Client: What is the target, and where does the nanobody sit on it?

Consultant: It is a response regulator receiver protein from Sphingobacteriaceae. The site combines a cluster of acidic residues, loops bearing tryptophan and proline, and hydrophobic side chains on helices.

Client: Here are the sequences, each numbered sequentially, with no antibody numbering scheme.

Target: MSQILVCDDEQEILDITRLILEDAGHQVIAVIDSGAVASLIEQEQPDVLLIDLWMPGLSGDQVVRQLRNNGSMRHIPIVVISASKEGKEIAYAAGADDFLEKPYDIDDLVAIVEKQLV

Starting nanobody: ELQLVESGGGLVQAGGSLTVSCAASGFPVSKARMGWSRQAPGKERELVAMIFKNGDTMYADTVEGRFTISRDNAKNTLYLQMNSLKPEDTAMYYCVAEVLSHRGRTLGAHAYWGQGTQVTVSG

In silico complex, binder last:
């Protein structure tokens, strides 16, 4: 049983992602506000961060850089999710561990999350 | 069928202003994350501005304060008003939309891109 923090500014995506990951046996913390991610990681100590790239305020790559520059949080596994192939290069340059291109099969979402937990 | 058609590019002198447009069809602009990307010769594509479903906006540091993204839901059109243009703003400007697609076992959004409109800033 693992705890996944999911950040996306689309509530519908968060709701569906939560259902998929909870059905796979994980606990999910869903957050709209990318500015809250760092404090939630510190507070809740999730096992994996799933984060969308294009968001208002802090973009996903900005959040990843913020986390990687913070000593207490810099090792959390991070998967960046984006509809853009260019997003993959941006995500890895920021320090993401993996990348999931939208749209994705629900089995691929579960698999990439579980990959981070081993 | 989803389409994005940019227009309004052209040649402008440094310090000038220009507005580019993106006419969308196949989806309401109010139901998508939409934005502008640009690519200058020999450079990687750069996201310039986004407008989100709730109306919140995001700008690249290089254009904040000079560029304004907006949309007209009645005309189903996205705009980028560019003021105080600089030669480094010279690029092909692409409209981009992230449209939700979750059917069956597939979840997420597709990115749709226009063909681009050239903006050239001289001087």
């Amino acid at each position: 049983m693992s705890q996944i923090l999911v950040c996306d500014d689309e509530q519908e995506i968060l709701d569906i992602t939560r259902l998929i990951l909870e059905d796979a046996g994980h606990q999910v913390i869903a957050v709209i506000d990318s500015g809250a991610v760092a404090s939630l990681i510190e507070q809740e100590q999730p096992d994996v961060l799933l984060i969308d790239l294009w968001m208002p305020g802090l973009s996903g790559d900005q959040v990843v850089r913020q986390l990687r520059n913070n000593g207490s949080m810099r090792h959390i596994p991070i998967v960046v999710i984006s509809a853009s192939k260019e997003g993959k290069e941006i995500a890895y340059a920021a320090g993401a561990d993996d990348f999931l291109e939208k749209p994705y099969d629900i089995d691929d979402l579960v698999a990439i999350v579980e990959k981070q937990l081993v | 069928e989803l389409q994005l058609v940019e227009s309004g590019g052209g040649l402008v002198q440094a310090g000038g202003s220009l507005t580019v447009s993106c006419a969308a069809s196949g989806f309401p602009v109010s139901k998508a994350r939409m934005g502008w990307s640009r690519q200058a010769p020999g450079k990687e594509r750069e996201l310039v501005a986004m407008i989100f479903k709730n109306g919140d906006t995001m700008y690249a540091d290089t254009v904040e304060g000079r560029f304004t993204i907006s949309r007209d839901n009645a005309k189903n059109t996205l705009y980028l008003q560019m003021n105080s243009l600089k030669p480094e703003d010279t690029a092909m400007y692409y409209c981009v939309a992230e449209v939700l697609s979750h059917r069956g076992r597939t979840l997420g959004a597709h990115a749709y891109w226009g063909q681009g409109t050239q903006v050239t800033v001289s001087g």

Consultant: All the structures and binding outcomes I describe are computed predictions, not measurements.

Client: Binder G108, in CDR3, grazes target I13, K102 and P103. Is G108->E harmful or helpful to the complex?

Consultant: Neither; it is predicted to be roughly neutral. The glutamate's placement is uncertain, so contacts offer no explanation. The start remains our working design.

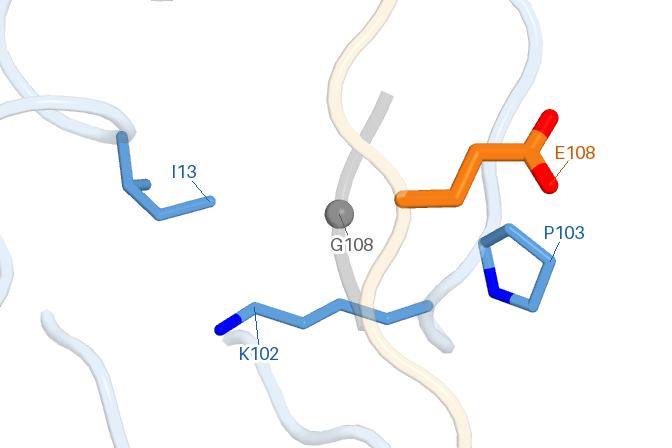
Binder G108->E near target I13, K102 and P103, with the old side chain gray, the new one orange and target residues blue. These views use one predicted model apiece and draw its polar contacts as dashes; only those that persist from model to model count as bonds in the text.

Client: Binder H110, in CDR3, rests on target P103. Does binding rise after H110->Y?

Consultant: No, predicted binding stays flat. Tyrosine also lies against P103, so one ring seems to stand in for another. We keep H110.

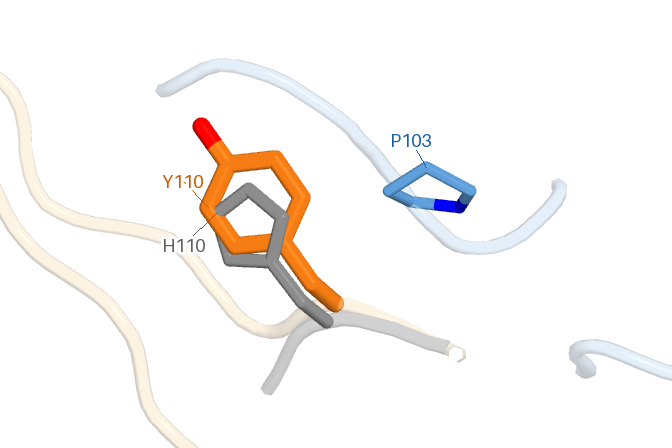
Binder H110->Y beside target P103, with the old binder overlaid on the new pose.

Client: Binder T106, in CDR3, also touches target P103. Would you label T106->V beneficial, detrimental or neutral?

Consultant: Neutral, by prediction. Valine keeps that contact, suggesting the threonine hydroxyl matters little. The mutation is not carried forward.

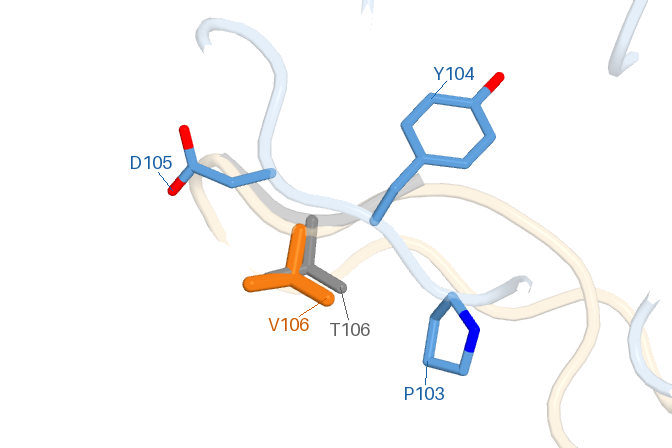
Binder T106->V with target P103, Y104 and D105.

Client: Binder R33, in CDR1, forms salt bridges with target D8, D9, E10 and D52, hydrogen-bonds to the W54 backbone and sits near the positive K102. Is the R33->K variant expected to keep, gain or lose binding?

Consultant: It is expected to gain a great deal, and becomes the working design. Lysine bridges only to D9 and D52, keeps the backbone bond and stays near K102. Elsewhere, binder L107 gains contact with target I20 and I106. Perhaps lysine's compact charged tip fits the acidic cluster better than arginine's broad one.

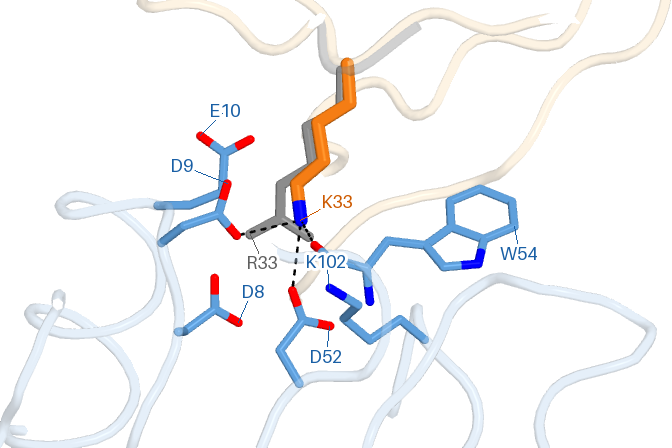
Binder R33->K among target D8, D9, E10, D52, W54 and K102.

Client: Binder K53, in CDR2, lies against target E10 and pairs with its charge. Is the K53->Y variant predicted to bind more strongly?

Consultant: No, it is predicted to bind far more weakly, so K53 stays. Tyrosine hardly reaches E10, and binder H102 loses target E12 and I16. Removing the charge pair is the likely cost, even though binder K33 picks up a bridge to E10.

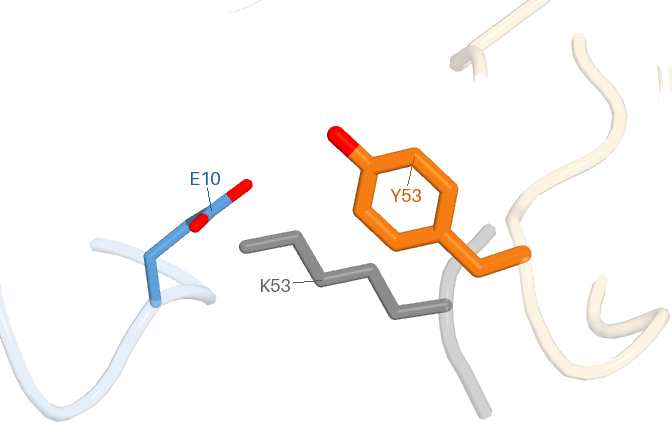
Binder K53->Y beside target E10.

Client: Binder F52, in CDR2, nestles against target W54, M55 and P56. Does binding drop with F52->H?

Consultant: No, modelled binding holds steady. Histidine keeps P56 and gives up W54 and M55, but its hydrogen bonds to the side chain and backbone of target D9 may compensate. We retain F52.

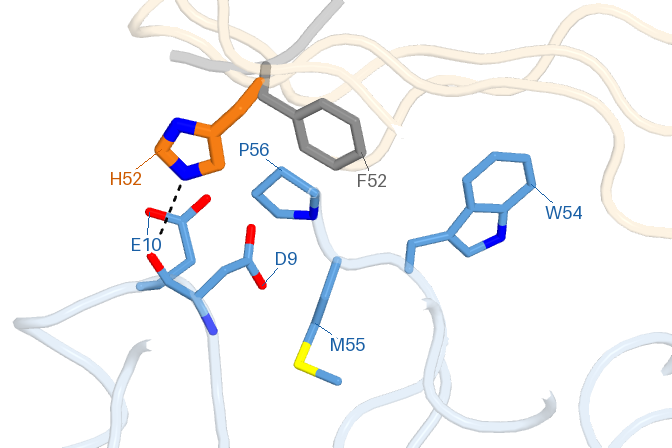
Binder F52->H with target D9, E10, W54, M55 and P56.

Client: Binder R105, in CDR3, touches target I106, shares a backbone hydrogen bond with it, and forms a salt bridge with target D107. Does R105->E help or harm?

Consultant: It is predicted to harm, so R105 stays. The backbone bond survives, but the salt bridge and I106 packing go. An acid probably makes a poor neighbor for D107.

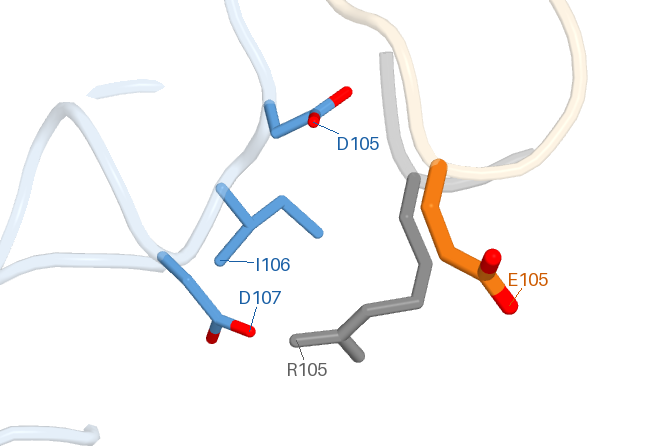
Binder R105->E with target D105, I106 and D107.

Client: Binder D56, in CDR2, only brushes target P56. Can you determine whether binding rises after D56->L?

Consultant: Computed binding stays flat. Leucine settles against P56, and binder L100 reaches target E10, but the added packing apparently earns little. The working design is unchanged.

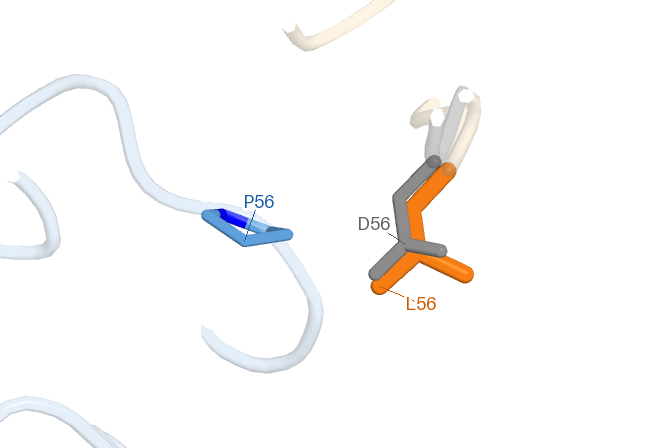
Binder D56->L beside target P56.

Client: Back to binder H110, resting on target P103. Is H110->R beneficial, detrimental or neutral?

Consultant: Beneficial in the prediction, and it joins the working design. Arginine still contacts P103, while binder framework residue R45 now meets target E86. Positive charge may suit this acidic target, which would fit tyrosine's lack of effect, but the local contacts don't settle the reason.

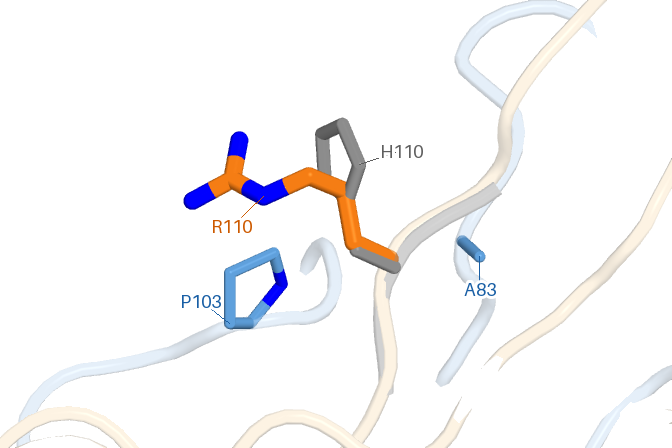
Binder H110->R with target A83 and P103.

Client: Binder K33 bridges to target D9 and D52, touches E10 and bonds to the W54 backbone. Should the K33->R variant keep, gain or lose binding?

Consultant: It is expected to lose heavily, so K33 stays. Arginine adds a bridge to target D8 but drops the E10 packing and backbone bond. Fit seems to matter more than extra charge pairs.

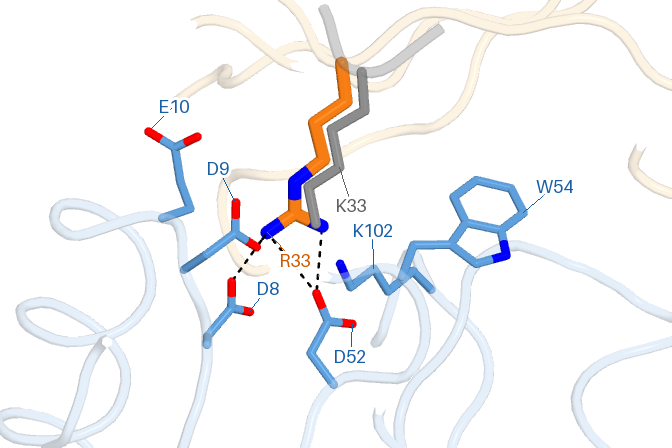
Binder K33->R among target D8, D9, E10, D52, W54 and K102.

Client: Binder S101, in CDR3, scarcely reaches target P103. Is the S101->Y variant predicted to bind more strongly?

Consultant: Yes, its predicted binding is stronger, and it becomes the working design. Tyrosine lies against P103, although binder H102 loses target I16. Aromatic rings pair well with proline, which plausibly explains the gain.

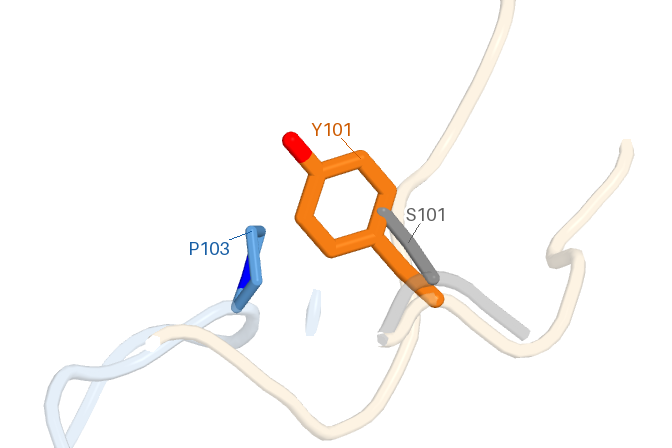
Binder S101->Y beside target P103.

Client: With Y101 in place, binder K33 still meets target D9, E10, D52 and W54. Does binding drop with K33->R now?

Consultant: Yes, predicted binding drops sharply, and we keep lysine. Arginine bridges to target D8, D9, E10 and D52, while binder E98 loses target W54. The backbone bond survives this time, so its loss cannot be the general explanation. Arginine's bulk is the likelier problem.

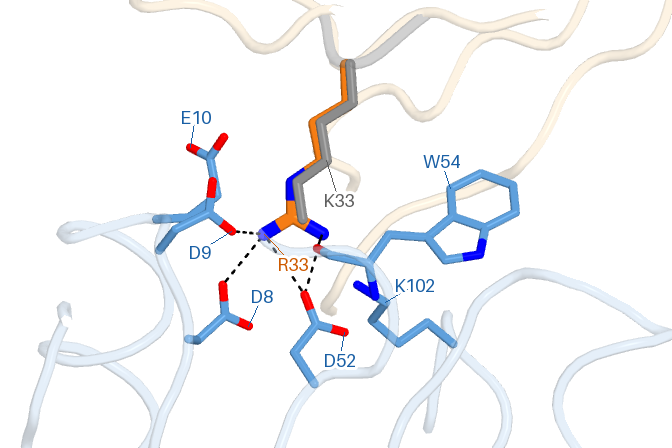
Binder K33->R in the Y101 background, with target D8, D9, E10, D52, W54 and K102.

Client: Binder F52 still covers target W54, M55 and P56. Is F52->P harmful or helpful?

Consultant: It is predicted to be very harmful, and is set aside. Proline holds only P56. Binder M50 gains contact with target M55 and P56, but apparently cannot replace the aromatic ring. Proline may also strain the loop.

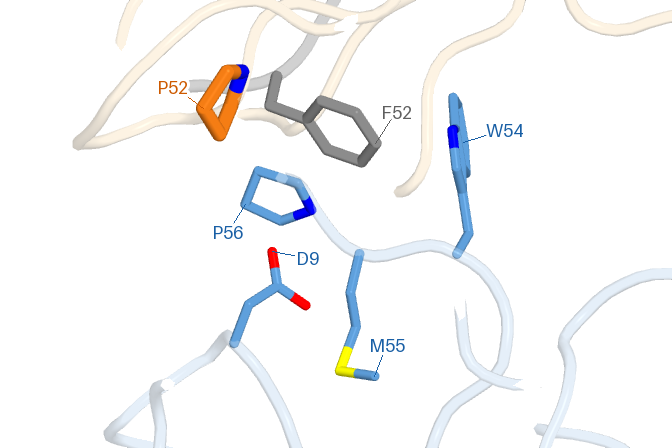
Binder F52->P with target D9, W54, M55 and P56.

Client: Starting from those same F52 contacts, does binding rise after F52->L?

Consultant: No, computed binding falls steeply, so F52 remains. Leucine reaches only target P56, and binder K33 loses its packing against target E10. Being hydrophobic seems insufficient here.

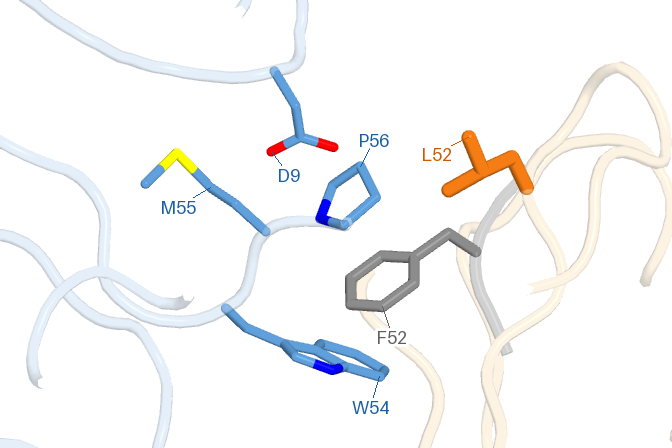
Binder F52->L with target D9, W54, M55 and P56.

Client: F52->I replaces that same ring on target W54, M55 and P56. Which label fits: beneficial, detrimental or neutral?

Consultant: Strongly detrimental, by prediction, so it is left out. Isoleucine keeps only P56, though binder M50 again meets M55 and P56. Like proline and leucine, it gives up packing without gaining histidine's hydrogen bonds, which may explain why only histidine is tolerated.

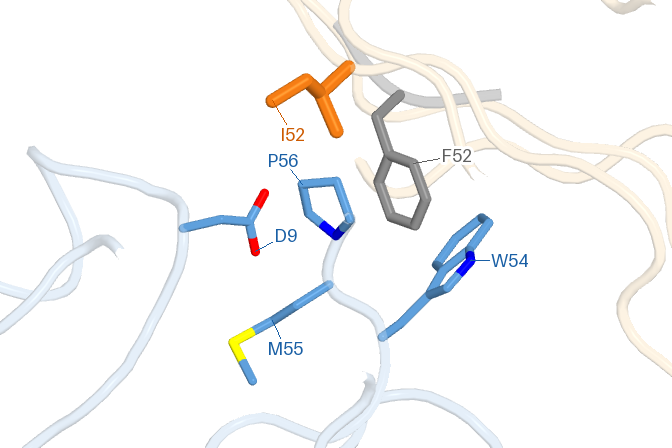
Binder F52->I with target D9, W54, M55 and P56.

Client: Which variant ranks highest overall?

Consultant: The one carrying R33->K, H110->R and S101->Y. It is predicted to bind far better than the start, with a confidently modelled interface.

Final nanobody: ELQLVESGGGLVQAGGSLTVSCAASGFPVSKAKMGWSRQAPGKERELVAMIFKNGDTMYADTVEGRFTISRDNAKNTLYLQMNSLKPEDTAMYYCVAEVLYHRGRTLGARAYWGQGTQVTVSG

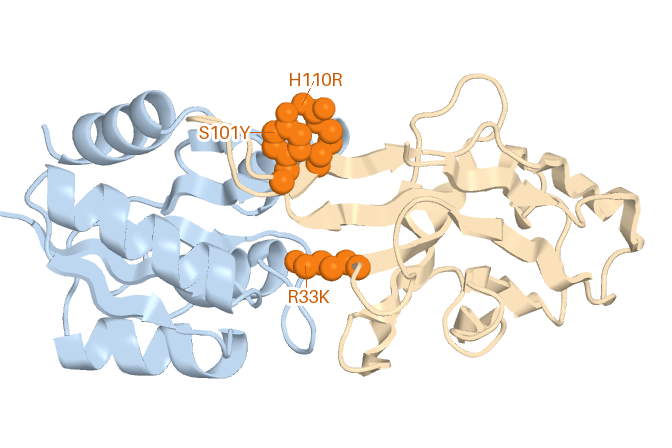
The whole final complex, with the target pale blue, the binder pale orange and side chains that differ from the start as orange spheres.

Client: So what does this target want from a binder?

Consultant: The predictions favor lysine at binder position 33, facing target D9 and D52, with positive partners at 53 and 105 for target E10 and D107. At binder 52 they favor a flat ring: phenylalanine against target W54, M55 and P56, or histidine bonding to D9. Around target P103, they favor tyrosine at binder 101 and arginine at 110. Binder L107 also covers target I16, I20, Y104 and I106, while binder L47 and M50 meet target W54, though no variant tests those positions.

The modelled outcomes show no gain from valine at 106 or leucine at 56. They argue against arginine at 33, proline or branched aliphatic side chains at 52, tyrosine at 53 and charge reversal at 105.